Nanobody mutations against bleomycin resistance protein

A tryptophan sits on a strand of bleomycin resistance protein, the target, in a patch it shares with histidines, phenylalanines and several charged side chains. The binder is a nanobody designed against this patch. Nothing here is measured at the bench: every structure and every outcome is a computed prediction.

Target sequence: MSAEEVIPILRVGDAAEAVGWYARLGFVQRWEHRFEPGLPVFTEVARGRVRLYLSEHEGDARPDTLVYLRVADIDAVAAEFGVRVEEAPWGRELELRDPDGNRIRAGEVRD

Starting nanobody: QVQLQESGGGLVQPGGSLRLSCAASGTISSLNPMGWYRQAPGKERELVASILPLGRAYYAESVEGRFTISRDNVKNTLYLQMNSLKPEDTAMYYCRDFRSNSWGQGTQVTVSS

Structure prediction before any mutation:
């Protein structure tokens, strides 16, 4: 029996560019669909069991969406993007913006 | 693993209607992009209609306004409602799940007087 899940849908202007950006965050593209040349792309990227949809279609998602991502190795993320990890009593976090302005806030997974 | 089985094809007169069904195994129909292809004798397989996870649908120009793709997430079944059928629609029709790249075995549609 499959578990319930949430799959965020992010508005992107150029799916290929966005896929490249999310690859730096460890996401791998699973499939994409373009009905014919010139039409918008809809695609899935995944990091382990974490899935996101990236849509070039107007109306599928609002721009400037925030997603909170729990990651095992926040230092690797910080190094890849050249950003500082914020240290707080409850955990370590950082925030990124993708090429379309969507915000990915990453927090360290704790035991 | 996705397994797909088409049904609903047959012989119909020009102007008639048919509804094709594609039964999918597993819990994939609500989230997976899916489509209907057709292949006429001597021609390459062509994408006729597709449906995305949010229900957005696309159609080839040759069938737009006449065909409707839909799905029933409770039954895990994809449909193609074909109205105003023409002899040019005669083909073997295939269901495809784009995420797994799985295909059905096809169902024959023949439109002839």
């Amino acid at each position: 029996m499959s578990a319930e899940e949430v799959i965020p849908i992010l508005r992107v202007g150029d799916a290929a560019e966005a896929v490249g950006w999310y690859a730096r965050l460890g996401f791998v593209q699973r499939w994409e669909h373009r009905f014919e040349p010139g039409l918008p792309v809809f695609t899935e990227v995944a990091r382990g069991r974490v899935r996101l949809y990236l849509s070039e279609h107007e109306g599928d998602a609002r721009p400037d969406t925030l997603v909170y991502l729990r990651v095992a190795d926040i230092d690797a993320v910080a190094a890849e993007f050249g950003v500082r990890v914020e240290e707080a009593p409850w955990g370590r976090e950082l925030e990124l913006r993708d090429p379309d302005g969507n915000r990915i806030r990453a927090g360290e997974v704790r035991d | 693993q996705v397994q797909l089985q088409e049904s609903g094809g047959g012989l119909v007169q020009p102007g008639g209607s048919l509804r094709l069904s594609c039964a999918a195994s597993g819990t994939i129909s609500s989230l997976n992009p899916m489509g209907w292809y057709r292949q006429a004798p001597g021609k390459e397989r062509e994408l006729v209609a597709s449906i995305l996870p949010l229900g957005r649908a696309y159609y080839a120009e040759s069938v737009e306004g006449r065909f409707t793709i839909s799905r029933d997430n409770v039954k895990n079944t994809l449909y193609l409602q074909m109205n105003s059928l023409k002899p040019e629609d005669t083909a073997m029709y295939y269901c495809r799940d784009f995420r797994s790249n799985s295909w059905g075995q096809g169902t024959q549609v023949t439109v002839s007087s």

Numbering runs sequentially along each chain and follows no antibody scheme. In the starting model, the binder's CDR2 loop lies across target H33, F35, F42 and H57, while CDR1 and CDR3 meet the tryptophan, target W31.

The first variant is L54K, at a CDR2 leucine that rests against target I9 and D60. Predicted engagement of the target wanes sharply. No reliable pose emerges, although lysine could in principle pair with the aspartate. The position may need a nonpolar side chain.

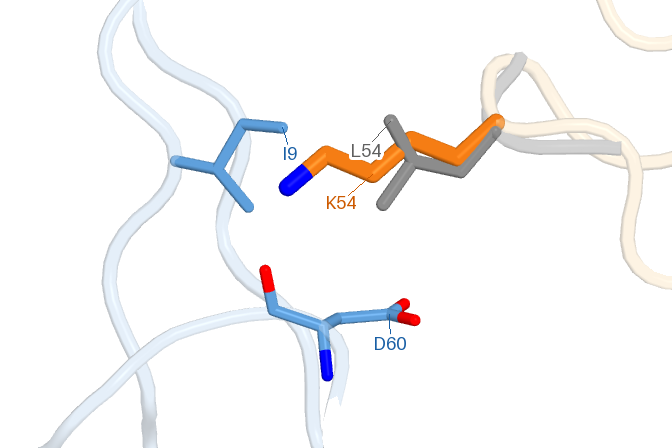
L54K laid onto the earlier pose near target I9 and D60, with the old side chain gray, the new one orange and target residues blue. Dashes in these pictures mark polar contacts in a single prediction; the discussion ignores those that don't recur across predictions.

Y58W enlarges a CDR2 tyrosine that touches target F35, L39 and H57 and hydrogen-bonds to that histidine. Checked in silico, it looks like a major downgrade. The binder's placement becomes uncertain, perhaps because the double ring is too large for this spot.

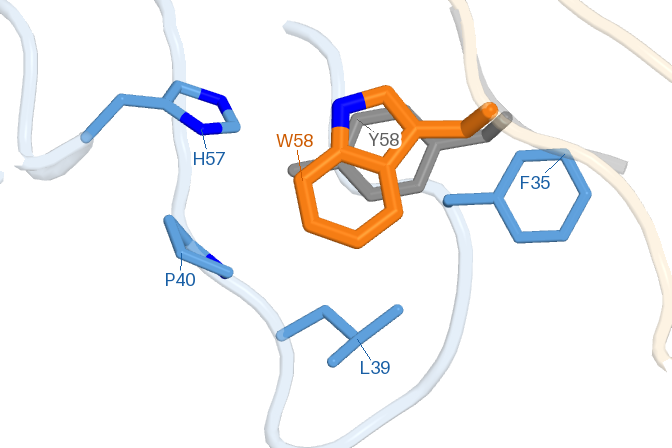
Y58W with target F35, L39, P40 and H57.

L52F replaces a CDR2 leucine nestled among target H33, F42 and H57. The mutation is expected to weaken binding greatly. The model finds no convincing arrangement, and a plausible reason is that another rigid ring crowds the rings already there.

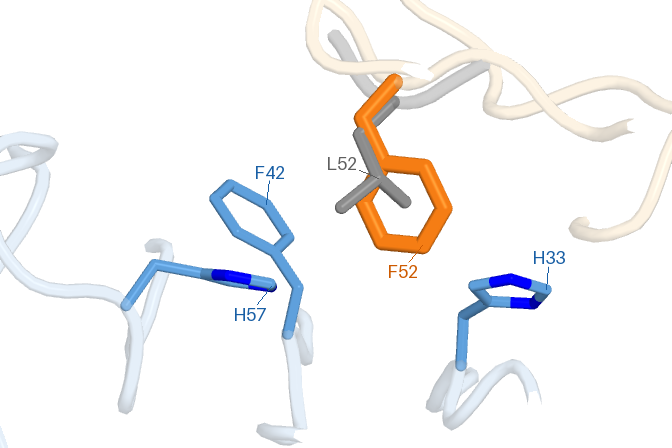
L52F laid onto the earlier pose among target H33, F42 and H57.

L52E puts an acid in place of the same leucine, between target H33, F42 and H57. The modelled grip on the target tightens, and this becomes the best design so far. E52 keeps contact with target H33 and F42. Binder L54 trades target I9 for F42, and binder Y58 picks up target H33. Glutamate may suit the polar histidines while its flexible stem still packs, though the gain could also come from the shifted neighbors.

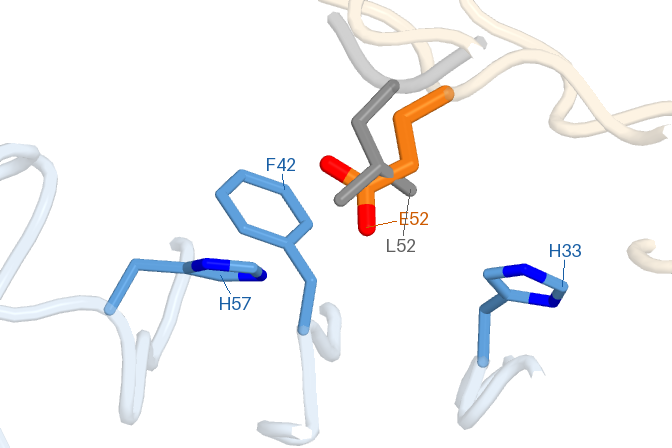
L52E with target H33, F42 and H57.

With L52E carried forward, R56S shortens a CDR2 arginine that lies against target H57, hydrogen-bonds to it and forms a salt bridge with target D60. Note: R56S is expected to weaken the complex severely. No dependable pose remains. Serine has no charge and is probably too short to reach these partners.

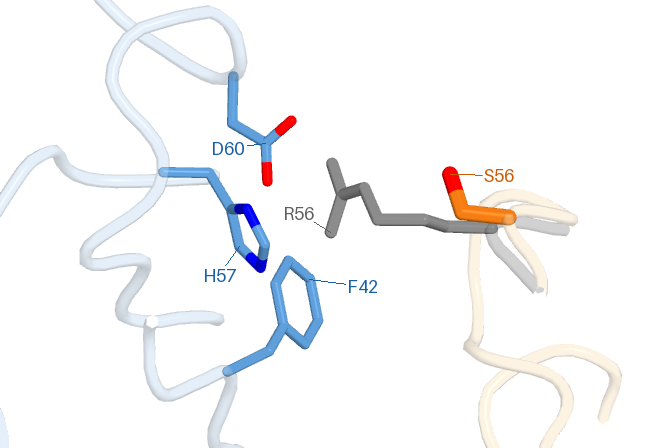
R56S laid onto the earlier pose near target F42, H57 and D60.

S50R and Y59F come together in CDR2. Binder S50 hydrogen-bonds to target H33 and sits against target F35, which binder Y59 only grazes. Computed engagement falls steeply, leaving no well-defined complex. A long arginine in the serine's close quarters is the likelier cause, but the two mutations are not separated.

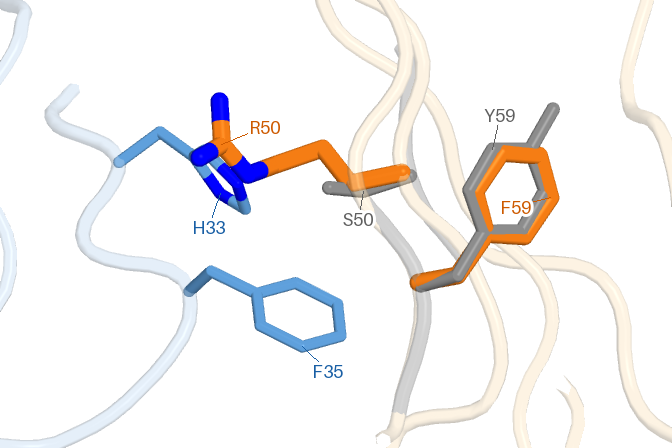
S50R and Y59F laid onto the earlier pose beside target H33 and F35.

R56Y with R99Y exchanges two arginines for tyrosines. Binder R56 holds target H57 and D60, while R99, in CDR3, leans on target W31 near the like charges of target R30 and R51. In silico, the pair looks like a large downgrade, with no trustworthy pose. Loss of the salt bridge to target D60 could be enough, given the R56S result.

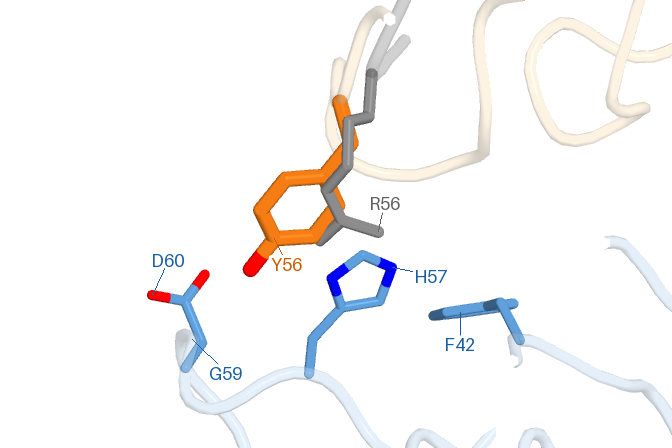
R56Y with target F42, H57, G59 and D60.

R56I with R99Y puts a branched aliphatic residue where arginine meets target H57 and D60, and again a tyrosine beside target W31. The combination is expected to weaken binding greatly. The nanobody cannot be placed with confidence. Since both double variants remove R56, neither reveals what R99Y does alone.

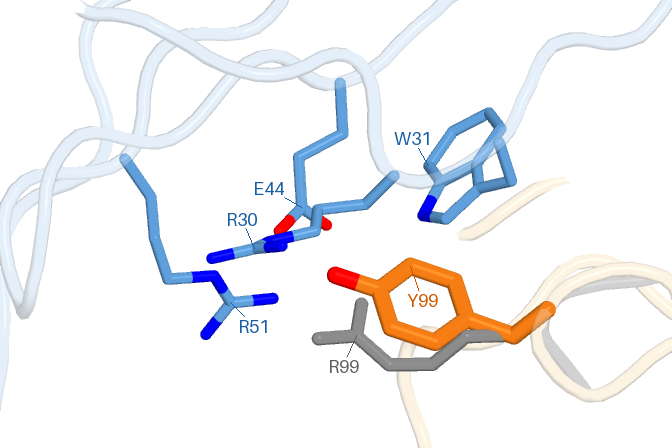
R99Y laid onto the earlier pose near target R30, W31, E44 and R51.

P33W replaces the CDR1 proline that rests on target W31. The predicted grip loosens drastically. The binder adopts a different pose, with its new tryptophan against target F35, L39, P40 and H57. Presumably the space that fits a compact proline cannot hold an indole.

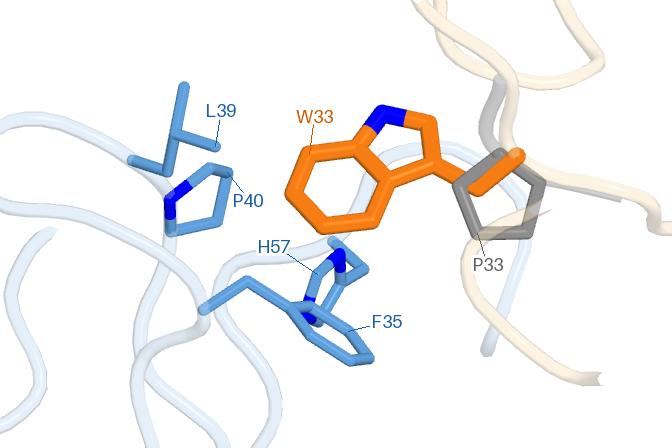
P33W with target F35, L39, P40 and H57, the earlier binder laid onto the variant's pose.

L54F makes an aromatic of the leucine that now contacts target F42. Note: L54F is expected to leave the complex about as strong as before, and leucine stays. The ring reaches target I9 and Y53 as well as F42. Binder E52 gains a hydrogen bond to target H57, but binder Y58 stops packing against that histidine, so gains and losses may cancel.

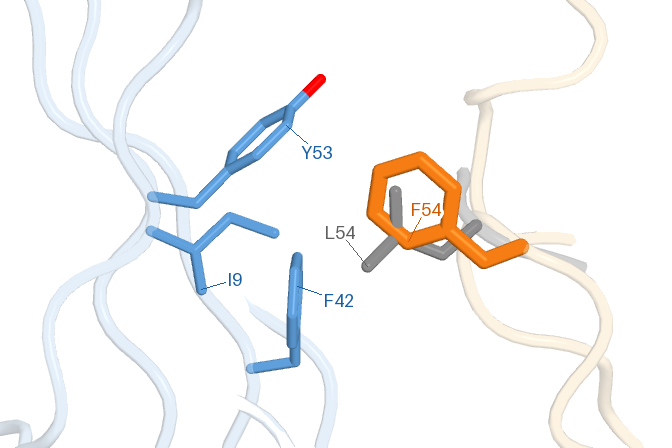
L54F with target I9, F42 and Y53.

Y58L removes the ring that spans target H33, F35 and H57, along with its hydrogen bond to H57. Modelled engagement drops a long way, and the pose is unresolved. Leucine probably cannot supply the broad, flat surface that these target rings lie against.

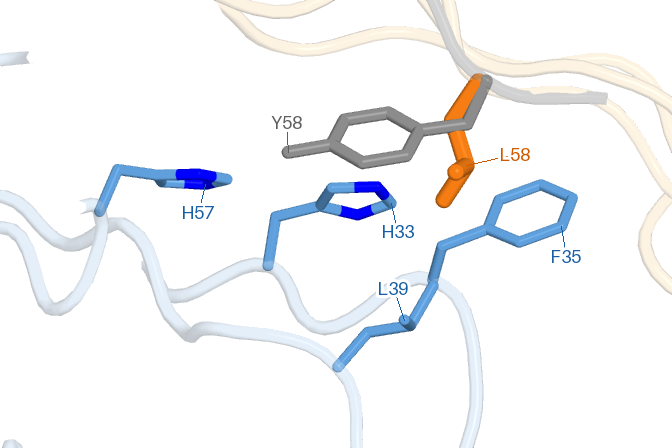
Y58L laid onto the earlier pose near target H33, F35, L39 and H57.

S50H alters only the serine that hydrogen-bonds to target H33 and touches target F35. The computational check points to a severe downgrade, with no credible placement. Histidine can also form hydrogen bonds, so bulk is the likely problem, which would fit the S50R variant too.

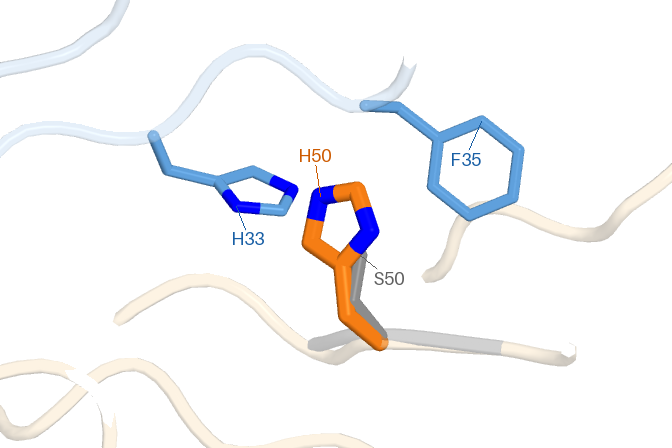
S50H laid onto the earlier pose beside target H33 and F35.

R56F offers a nonpolar ring in place of the arginine that links target H57 and D60. It is expected to make binding much weaker. The model settles on no clear pose. Phenylalanine might stack on a histidine, but it cannot pair with an aspartate.

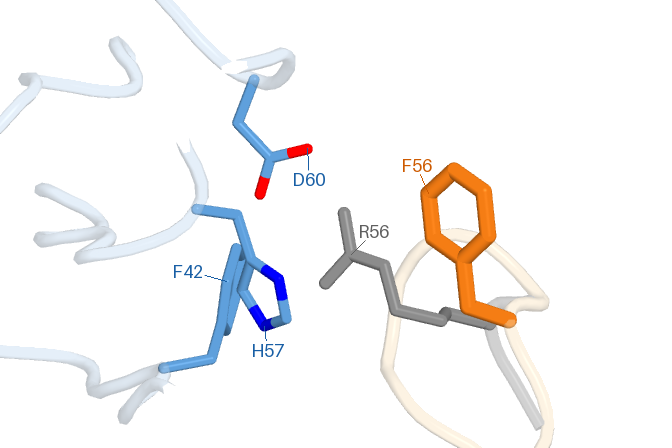
R56F laid onto the earlier pose near target F42, H57 and D60.

P33E brings a charge to the proline's place on target W31. The computed grip slackens greatly, and no firm pose is found. Taken with P33W, this suggests a need for proline's compact nonpolar ring, or for the backbone shape it imposes.

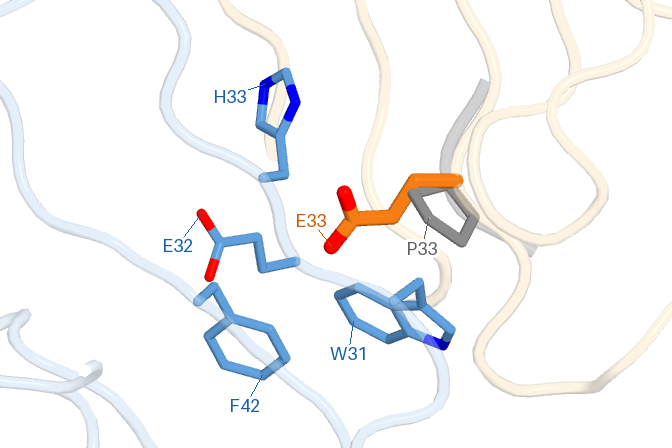
P33E laid onto the earlier pose near target W31, E32, H33 and F42.

R56W sets the largest aromatic where arginine contacts target H57 and D60. Note: R56W is expected to destabilize the complex badly. Its geometry is uncertain. Tryptophan has size and a hydrogen-bond donor, but like every replacement tried here it lacks a positive charge, which may be the common cause.

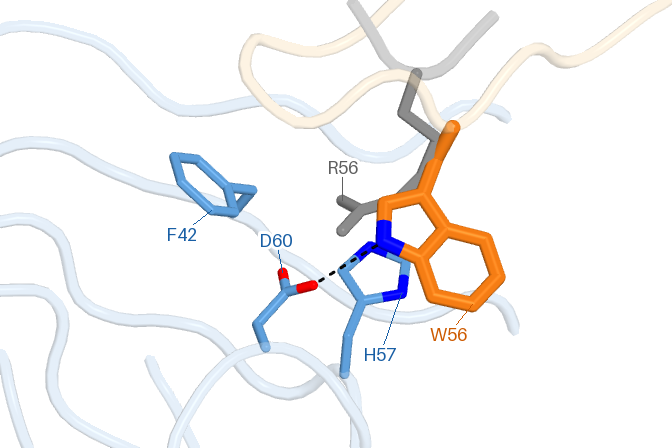
R56W with target F42, H57 and D60.

R99E reverses the charge of the CDR3 arginine lying on target W31, close to target R30 and R51. Predicted engagement intensifies, and R99E joins L52E in the best design so far. E99 still rests on target W31 and forms a salt bridge with target R30. Turning repulsion into attraction probably explains the gain.

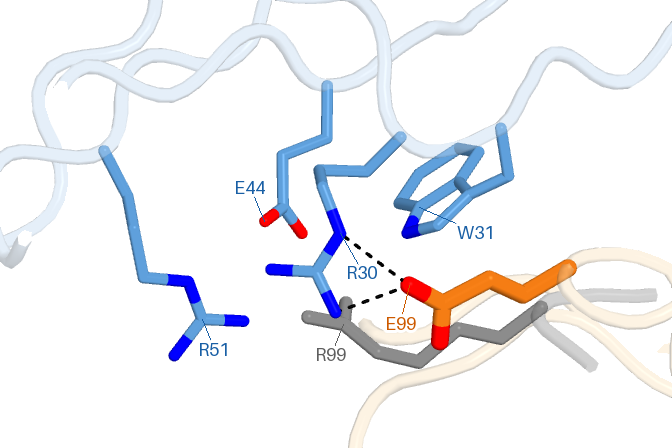
R99E with target R30, W31, E44 and R51.

On that background, L31D and L54I are made together. Binder L31, in CDR1, only brushes target E5, I7, W31, R51 and Y53, while binder L54 contacts target F42. Checked in silico, the pair looks like an upgrade, and both are kept. D31 makes a salt bridge with target R51 and a backbone hydrogen bond to target W31. I54 touches target F42 and Y53. Elsewhere, packing is lost between binder E52 and target H33, and between binder P53 and target F42. The new charge pair, the isoleucine's fit or both could be responsible.

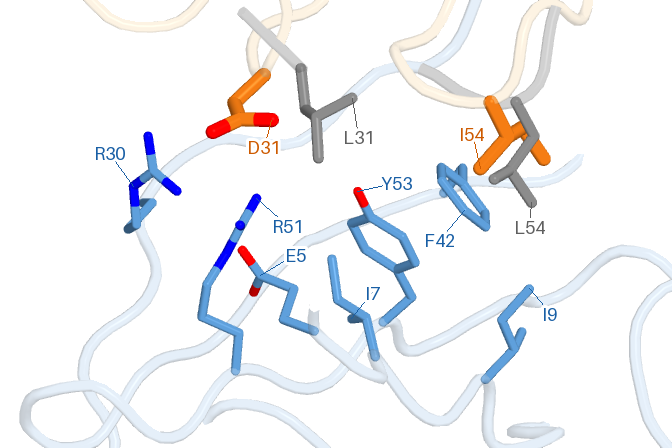
L31D and L54I with target E5, I7, I9, R30, F42, R51 and Y53.

I54F swaps the new isoleucine, against target F42 and Y53, for a ring. It is expected to weaken binding, so isoleucine stays. F54 keeps target Y53 and reaches I9 but leaves F42. Binder E52 regains target H33, while binder Y58 again loses its packing on target H57. Phenylalanine matches leucine earlier yet trails isoleucine here, which hints that isoleucine fits best, although the backgrounds differ.

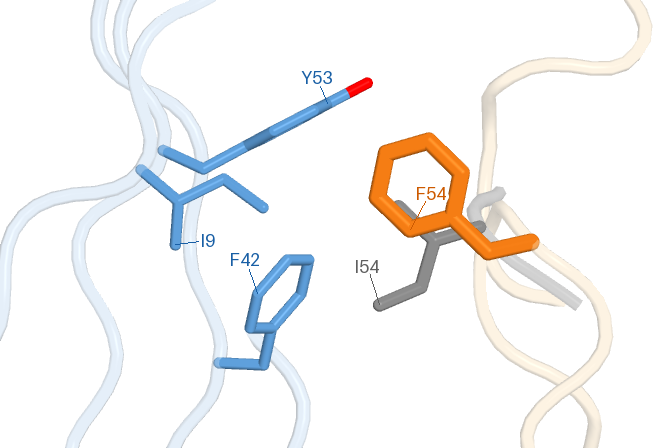
I54F with target I9, F42 and Y53.

Y58F takes the hydroxyl off the tyrosine that lies on target H33, F35 and H57 and hydrogen-bonds to H57. The predicted grip neither tightens nor loosens appreciably, and tyrosine is retained. F58 keeps the ring contacts without the hydrogen bond. Binder S50 and E52 both gain packing on target H33, and E52 also hydrogen-bonds to it. Alongside Y58W and Y58L, this suggests that a single aromatic ring matters more than the hydroxyl.

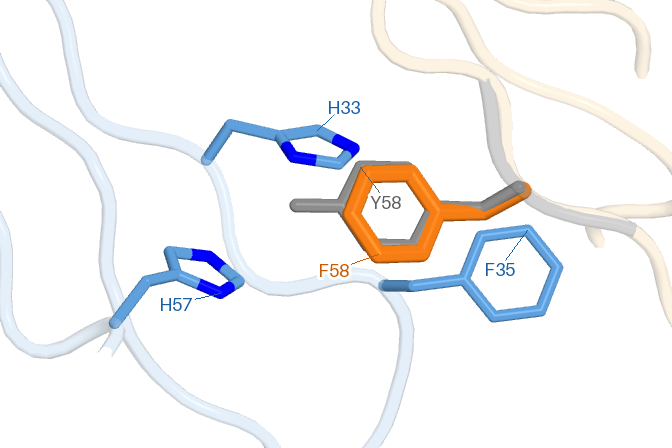
Y58F with target H33, F35 and H57.

The best design overall carries L31D, L52E, L54I and R99E. Its interface is modelled with confidence, and it is predicted to bind far better than the starting nanobody.

Final sequence: QVQLQESGGGLVQPGGSLRLSCAASGTISSDNPMGWYRQAPGKERELVASIEPIGRAYYAESVEGRFTISRDNVKNTLYLQMNSLKPEDTAMYYCRDFESNSWGQGTQVTVSS

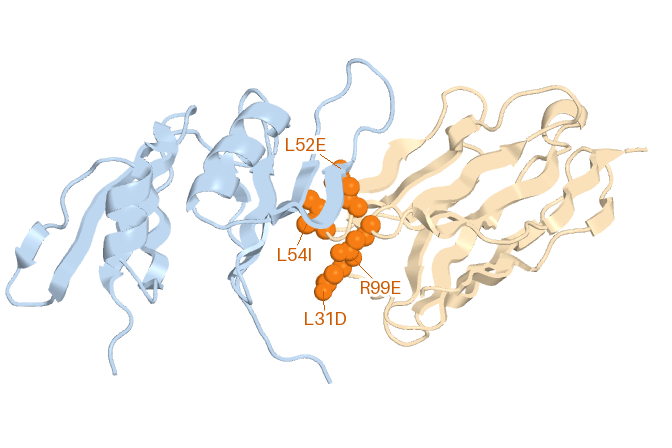
The whole final complex, with the target pale blue, the binder pale orange and the side chains that differ from the start as orange spheres.

The predictions favor a binder whose CDR2 fits closely over the target's histidines and phenylalanines. That means a small serine at binder position 50 to hydrogen-bond with target H33, arginine at 56 to hold target H57 and D60, and tyrosine or phenylalanine at 58 to cover target H33, F35 and H57. Beside target F42, glutamate is preferred at binder position 52 and a nonpolar residue at 54, with isoleucine in the best design.

Around target W31, the predictions favor proline at binder position 33 and acids facing the target's arginines: E99 for target R30 and, less certainly because it is never tested alone, D31 for target R51. They argue against replacing binder R56 or P33, enlarging position 50, putting phenylalanine at 52 or lysine at 54, and using tryptophan or leucine at 58.